Engineer: The target is the THUMP domain of the probable tRNA sulfurtransferase from Ureaplasma parvum serovar 3: KQIIDDLKEVYGIAFICIAYQVDKELSEIQLACKEFINDYEQTFKIEARRSDKSFKYNSMEIKQMCAAYLLQNSPLLKVDVHRPQLLINIEIKYDCAIVYGHK

The starting nanobody, numbered sequentially along its chain, is: EVQLVESGGGVVQPGGSLRLSCAASGFSISGFIMFWYRQAAGIERELIASILPRGTAHYVDSVKGRFTISRDNSENTMYLQMNSLRAEDTGLYYCAAFQYDEYYNARYWGQGTLVTVSS

The predicted pose of the binder on its target:
Amino acid sequence: KQIIDDLKEVYGIAFICIAYQVDKELSEIQLACKEFINDYEQTFKIEARRSDKSFKYNSMEIKQMCAAYLLQNSPLLKVDVHRPQLLINIEIKYDCAIVYGHK
Amino acid sequence: EVQLVESGGGVVQPGGSLRLSCAASGFSISGFIMFWYRQAAGIERELIASILPRGTAHYVDSVKGRFTISRDNSENTMYLQMNSLRAEDTGLYYCAAFQYDEYYNARYWGQGTLVTVSS
Repeated sequence: KQIIDDLKEVYGIAFICIAYQVDKELSEIQLACKEFINDYEQTFKIEARRSDKSFKYNSMEIKQMCAAYLLQNSPLLKVDVHRPQLLINIEIKYDCAIVYGHK
Repeated sequence: EVQLVESGGGVVQPGGSLRLSCAASGFSISGFIMFWYRQAAGIERELIASILPRGTAHYVDSVKGRFTISRDNSENTMYLQMNSLRAEDTGLYYCAAFQYDEYYNARYWGQGTLVTVSS
């Protein structure tokens, strides 16, 4: 999978995050989100954007399905949309999906 | 008070059919993703089907082609049509509702309805 180094330069701050490039399939996106989850109690939020507007799911649906997946598979997780400990970002592009997270 | 109440469970022979209902009160399901889970004895609860507010459905492989999830927002009720039932479909079936947006989230569970597939 590709690591997107350009995010480092956009922020103007020297920090690095792991990004996953996956096929544009809901199940692949959900699995990529799970890679950021730890085995301890944690709060999270999901952001989703679509440059490819033809994708089967709109941004809200992507957020809902991914949040539901994480909560079902990680019982110590909680959602906090205001001050999350983990922010997961999903971008739906024309040829792939990018999932990245930071704390 | 918010409630999800499942019904329609029972005893059925292999190859038979059942239709489960999940009736919501205290909130409208129209903005919620609705889920069916099942739990067999000694096994963790598993997601088997989901349906988005606009009606798009998803299924796990073990039920695909045999089960159909549907929703009727005007009746505030979700359904699971189960055909070609097998012994391994035996378990407690739960519905759940989930809504998530930038300003709030909510997650509700039913108490479950028992499905027994036996000869």

Analyst: All structures and binding outcomes here are computed predictions, not measurements.

Engineer: Binder D101, in CDR3, only grazes target M60 and V81. Which binds more tightly, the D101->V variant or the parent sequence?

Analyst: The parent sequence, by prediction. The variant has no reliable pose, so I can only infer that a branched, hydrophobic side chain suits this edge of the interface poorly.

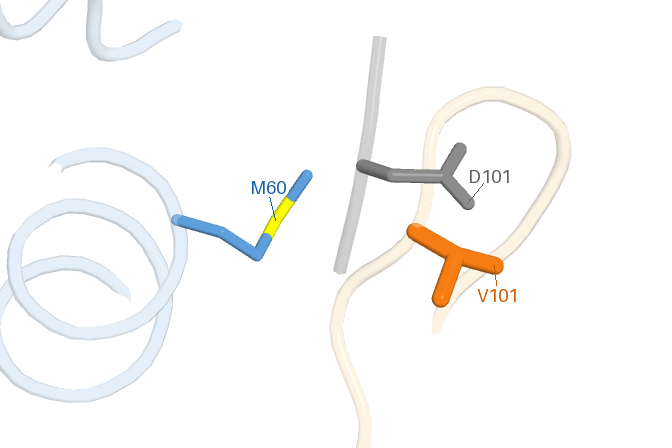
D101->V is shown near target M60, with the old side chain gray, the new one orange and target residues blue. Only one of the repeated predictions is pictured each time, with dashes for its possible hydrogen bonds; the discussion ignores those that don't recur across predictions.

Engineer: In the binder's CDR2, R54 hydrogen-bonds to the target's K56 backbone and lies against E61, forming a salt bridge. Binder E102 pairs with target K63, close to E47. Does R54->K with E102->F bind less or more avidly?

Analyst: Less avidly, the prediction says, and no dependable pose emerges. Lysine lacks arginine's broad hydrogen-bonding group and phenylalanine cannot form a salt bridge, so either mutation could be responsible.

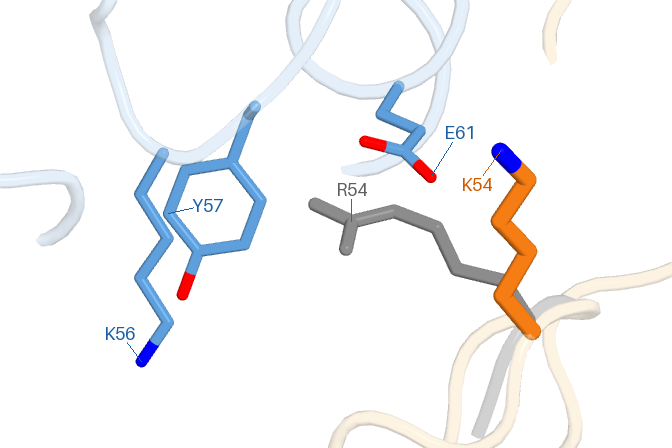
R54->K is laid onto the parent's pose beside target K56, Y57 and E61.

Engineer: Binder Y100, in CDR3, nestles among target K63, Q64, A67, V79 and V81. It hydrogen-bonds to the target's I46 backbone, while its own backbone bonds to Q64. Y100->F: good idea or bad for binding?

Analyst: Bad idea; predicted binding drops. The pose is uncertain, but phenylalanine lacks only the hydroxyl, which points to the I46 bond as the likely loss.

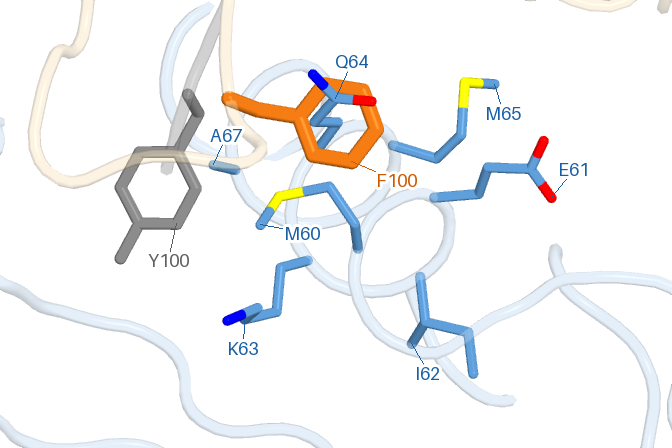
Y100->F is laid onto the parent's pose near target residues including K63, Q64 and A67.

Engineer: Does D101->S, at the binder position skimming target M60 and V81, improve binding?

Analyst: No, it is predicted to be roughly neutral, so D101 stays. Serine just brushes V81, and binder L52 loses contact with target E61. Set beside valine, this suggests that a small polar residue suffices, charged or not.

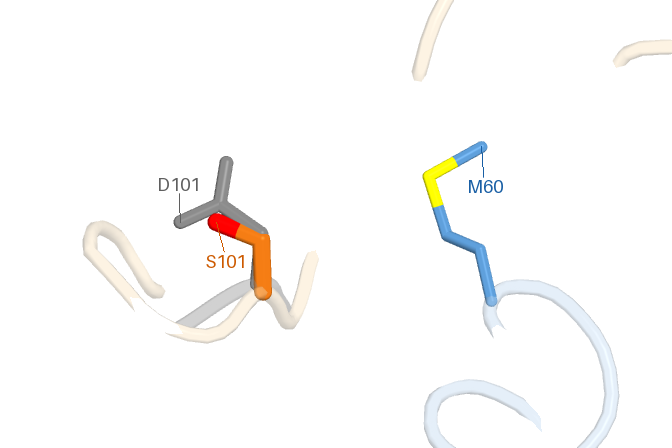
D101->S is shown beside target M60.

Engineer: Binder L52, in CDR2, rests against target Y57, E61 and M65. Between L52->K and the parent sequence, which binds more tightly?

Analyst: The parent sequence is expected to. The variant cannot be placed reliably. Although E61 offers an opposite charge, Y57 and M65 probably make this patch too nonpolar for lysine.

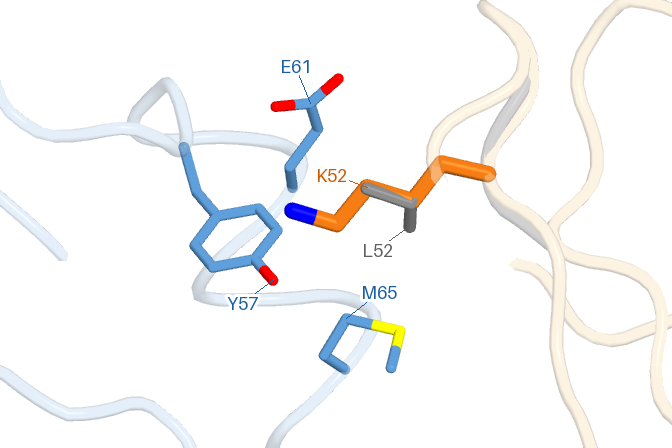
L52->K is laid onto the parent's pose against target Y57, E61 and M65.

Engineer: Binder E102 bridges to target K63 but sits near the like-charged E47. Does E102->D bind less or more avidly?

Analyst: More avidly, as computed, and it joins the parent sequence. Aspartate keeps both the salt bridge and the proximity to E47, so the contacts do not explain the gain. A shorter side chain may give up less freedom when it pairs.

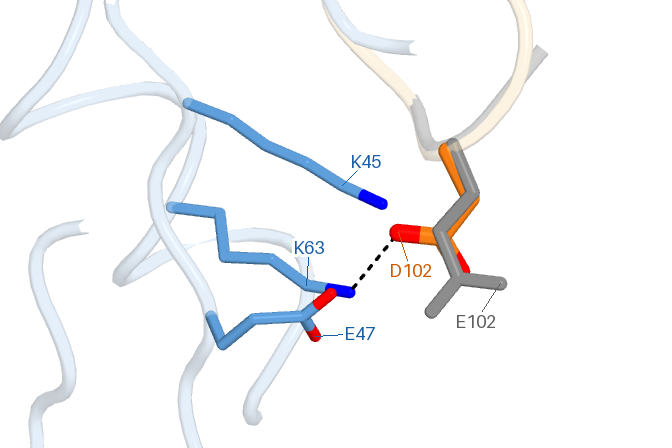
E102->D is shown with target K45, E47 and K63.

Engineer: Binder Y104, in CDR3, scarcely reaches target V81. Is Y104->W a good or bad idea?

Analyst: Neither, really. Modelled binding holds steady, and Y104 stays. Tryptophan makes the same glancing contact, so its larger ring apparently finds nothing more to hold.

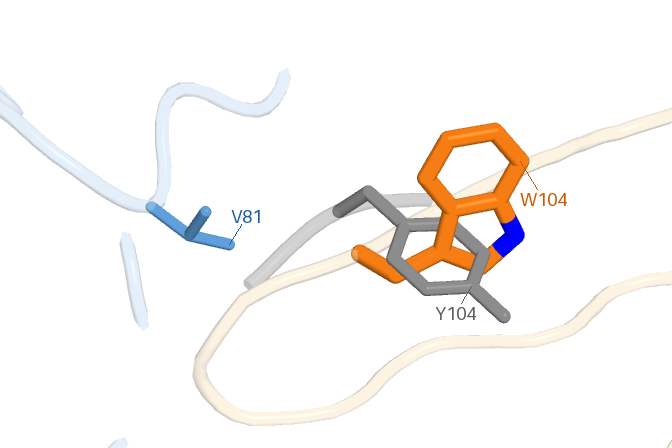
Y104->W is shown near target V81.

Engineer: Binder R54 engages the target's K56 backbone and E61. Does R54->S improve binding?

Analyst: No, it makes predicted binding worse. Serine hardly reaches E61, and both the salt bridge and the backbone bond disappear. Length and positive charge probably both matter here.

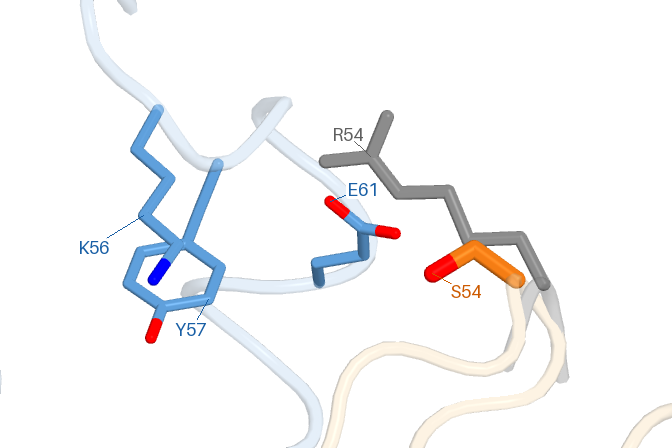
R54->S is shown with target K56, Y57 and E61.

Engineer: Binder H58, in CDR2, leans on target Y57 and hydrogen-bonds to it, while N105, in CDR3, contacts target V79. Which binds more tightly, H58->N with N105->Y or the parent sequence?

Analyst: Neither; their predictions look equivalent, and the pair is not kept. Asparagine retains the hydrogen bond without the ring's packing, and tyrosine still meets V79. The mutations could each be neutral or could offset one another.

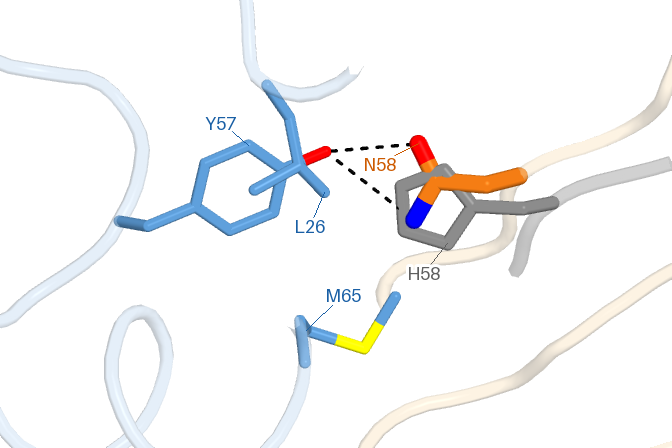
H58->N is shown with target L26, Y57 and M65.

Engineer: With R54->F replacing the binder arginine that bonds to target K56 and E61, is binding less or more avid?

Analyst: Less avid, by prediction. The ring lies against E61 but makes neither polar interaction, suggesting that bulk alone cannot replace arginine.

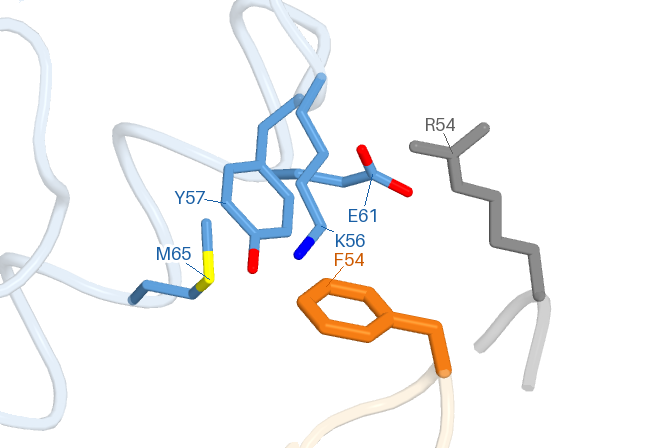
R54->F is shown with target K56, Y57, E61 and M65.

Engineer: Binder L52 and H58 both contact target Y57, and L52 also meets target E61 and M65. L52->K with H58->V: good idea or bad?

Analyst: Bad idea; predicted binding falls sharply, with no trustworthy pose. Lysine is already unfavorable alone, and valine's inability to hydrogen-bond through its side chain may add to the cost.

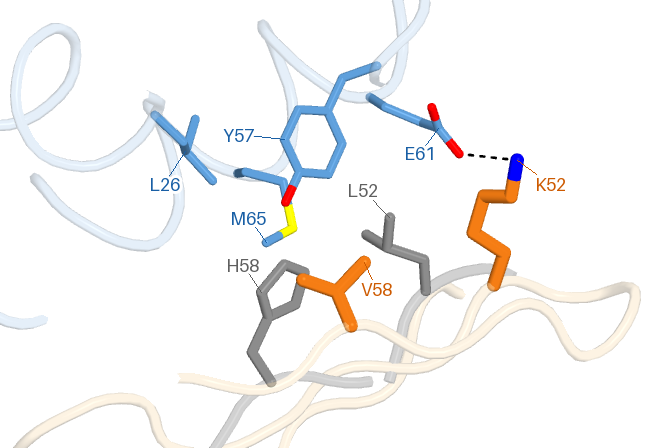
L52->K and H58->V are shown with target L26, Y57, E61 and M65.

Engineer: Binder N105 sits against target V79. Does N105->S improve binding?

Analyst: Yes, predicted binding improves, and S105 enters the parent sequence. Serine still contacts V79, while binder R54 loses its packing against target E61 but keeps the salt bridge. These contacts offer no clear reason for the gain.

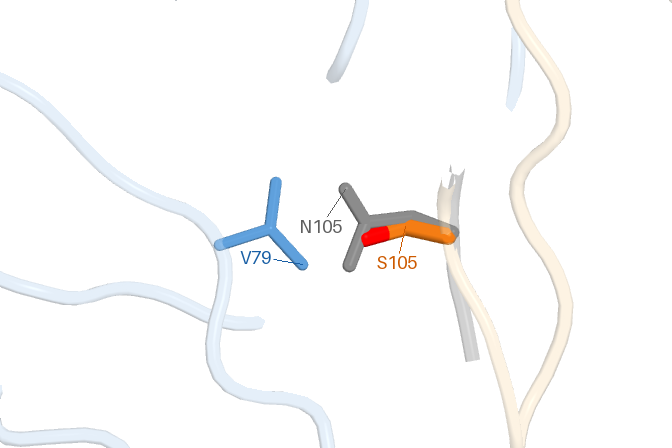
N105->S is shown beside target V79.

Engineer: Binder Y100 still bonds to target I46 and Q64. Which binds more tightly, Y100->F on this updated background or the parent sequence?

Analyst: The parent sequence, by a wide predicted margin. Phenylalanine occupies the same pocket and also touches target K45 and I46, but both hydrogen bonds are gone. The hydroxyl probably anchors the ring in a way that packing cannot.

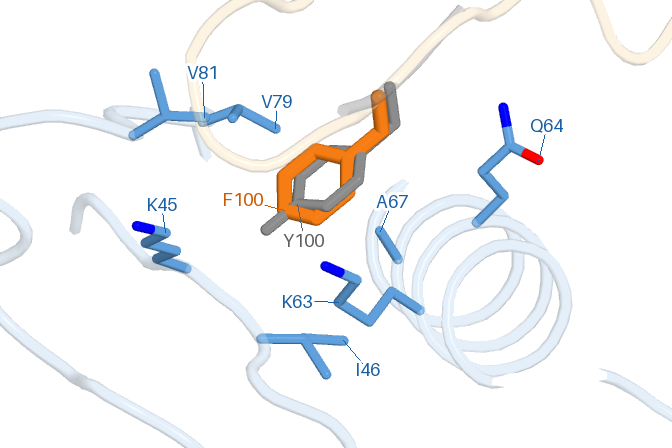
Y100->F is shown among target K45, I46, K63, Q64, A67, V79 and V81.

Engineer: Binder R54 now holds just its salt bridge to target E61. Does R54->Y bind less or more avidly?

Analyst: Far less avidly, as modelled. Tyrosine only skims E61. Like serine and phenylalanine, it removes the charge pair, which is the likely common cause.

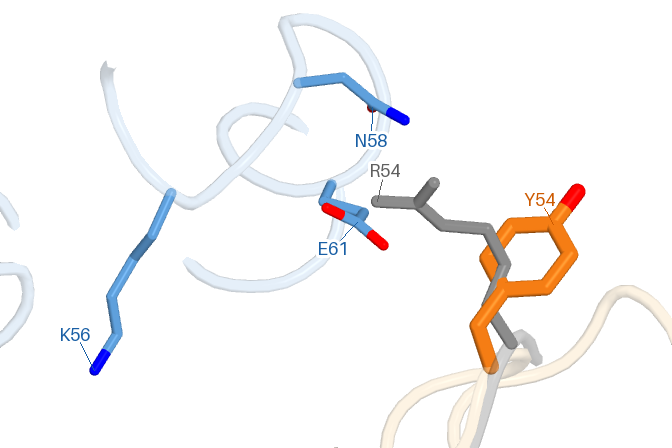
R54->Y is shown with target K56, N58 and E61.

Engineer: Binder F35, in CDR1, covers A68 on a target helix. Is F35->M a good or bad idea?

Analyst: A bad one; computed binding drops. Methionine makes no lasting target contact, and binder framework residue Y37 loses its hydrogen bond to target Q72, though binder R54 regains its bond to target K56. A rigid ring probably covers the small alanine better than a flexible chain does.

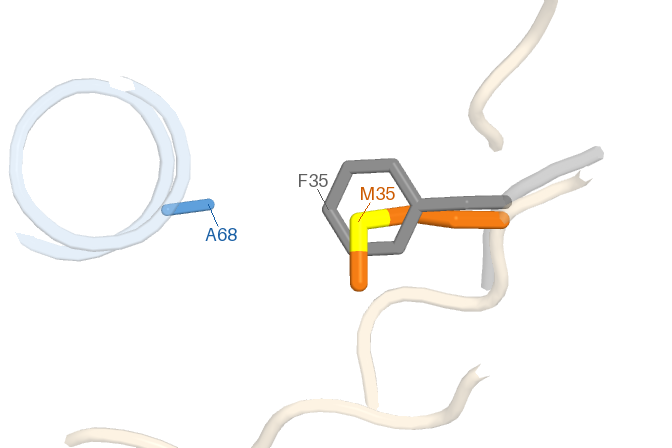
F35->M is shown near target A68.

Engineer: Binder L52 fits against target Y57, E61 and M65. Does L52->W improve binding?

Analyst: No, it makes predicted binding much worse. Tryptophan keeps Y57 and M65 and trades E61 for target L26. Binder H58 and R107 lose their packing against target Y57 and L71 respectively, and binder Y103 loses a backbone hydrogen bond to target H82. The bulky ring may shift the whole nanobody.

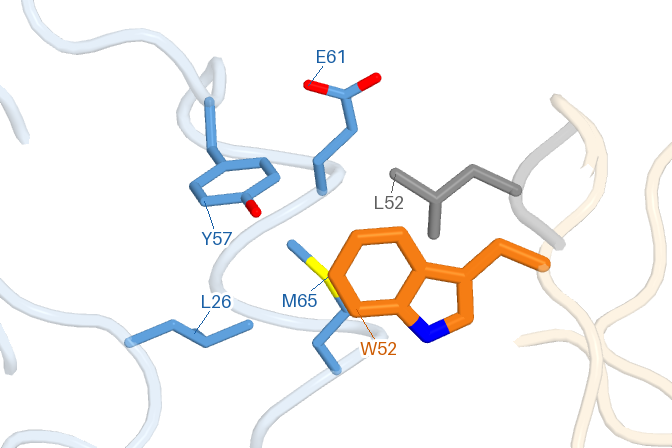
L52->W is shown with target L26, Y57, E61 and M65.

Engineer: F35->Y adds a hydroxyl to the binder ring over target A68. Does this variant or the parent sequence bind more tightly?

Analyst: The parent sequence is predicted to. Tyrosine only brushes target A68 and Q72. Binder Y100 loses its backbone bond to target Q64, and binder R107 comes off target L71. There may be too little room for the hydroxyl.

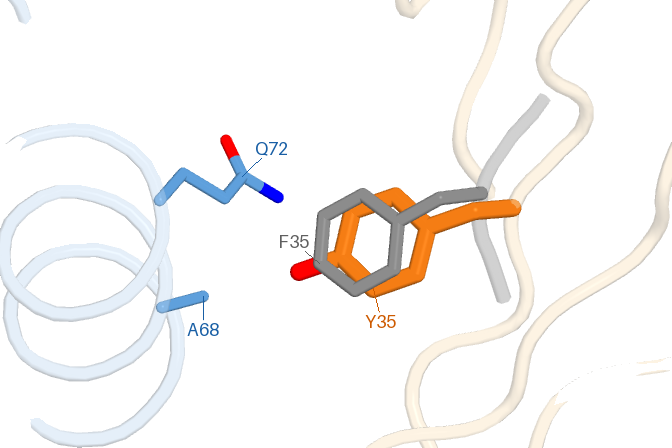
F35->Y is shown with target A68 and Q72.

Engineer: Binder F98, in CDR3, lies across target A67, A68 and L71. Is F98->R less or more avid?

Analyst: Much less avid, by prediction, and it has no credible pose. That helix face is nonpolar, so burying a charge against it is probably costly.

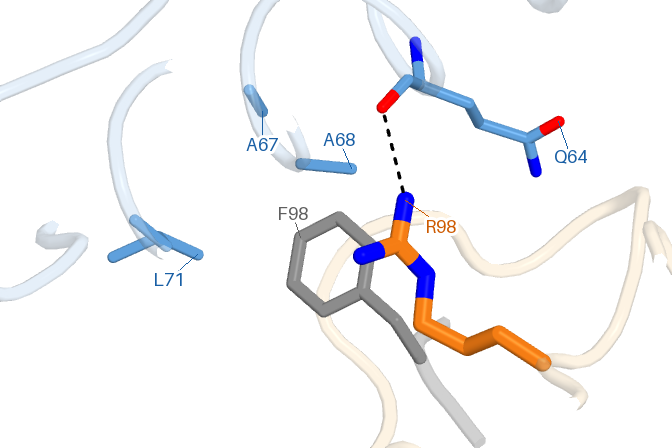
F98->R is shown with target Q64, A67, A68 and L71.

Engineer: Binder T56, in CDR2, grazes target Y57, as binder Y104 does target V81. T56->I with Y104->G: good idea or bad?

Analyst: Good idea; predicted affinity rises, and both are kept. Isoleucine settles against Y57, while glycine remains marginal at V81. Binder R54 regains its bond to the target's K56 backbone, and binder Y103 loses its bond to target H82. Added hydrophobic contact with Y57 is a plausible reason, but neither mutation is tested alone.

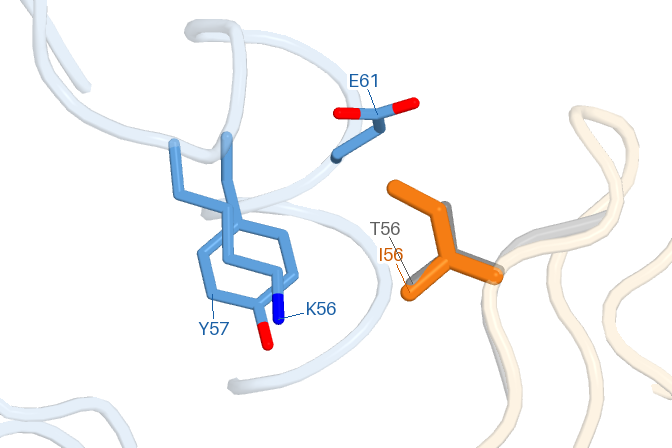
T56->I is shown with target K56, Y57 and E61.

Engineer: Which design ranks highest overall?

Analyst: The one carrying T56->I, E102->D, Y104->G and N105->S, predicted to bind far better than the start, with a confidently modelled interface: EVQLVESGGGVVQPGGSLRLSCAASGFSISGFIMFWYRQAAGIERELIASILPRGIAHYVDSVKGRFTISRDNSENTMYLQMNSLRAEDTGLYYCAAFQYDDYGSARYWGQGTLVTVSS

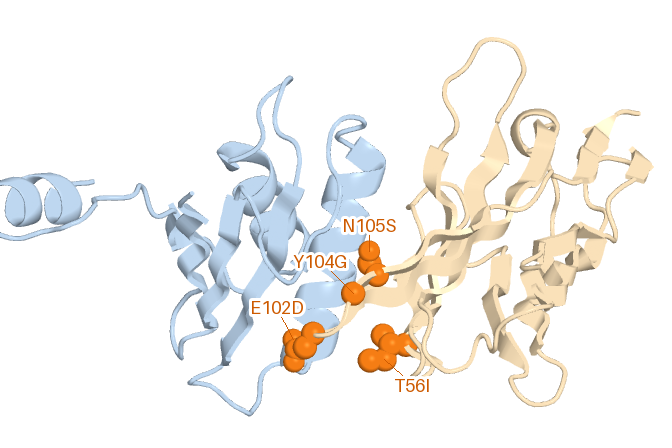
The whole final complex shows the target in pale blue and the binder in pale orange, with side chains that differ from the start as orange spheres.

Engineer: What does this target want from a binder?

Analyst: The predictions favor a binder tyrosine at 100, filling the pocket and bonding to the target's I46 backbone. They favor phenylalanines at binder 35 and 98 over the target's A67, A68 and L71 helix face, and leucine at binder 52 against target Y57 and M65. In the best design, binder I56 and H58 also contact that Y57.

Around this core, they favor two salt bridges: binder R54 to target E61, and binder 102 to target K63, with aspartate preferred to glutamate. On the binder, serine is preferred to asparagine at 105, position 104 tolerates very different sizes, and 101 accepts aspartate or serine.

They disfavor removing the binder's Y100 hydroxyl, replacing R54 with an uncharged residue, or putting positive charge at 52 or 98. Tryptophan at 52, methionine or tyrosine at 35, and valine at 101 are also predicted to weaken binding.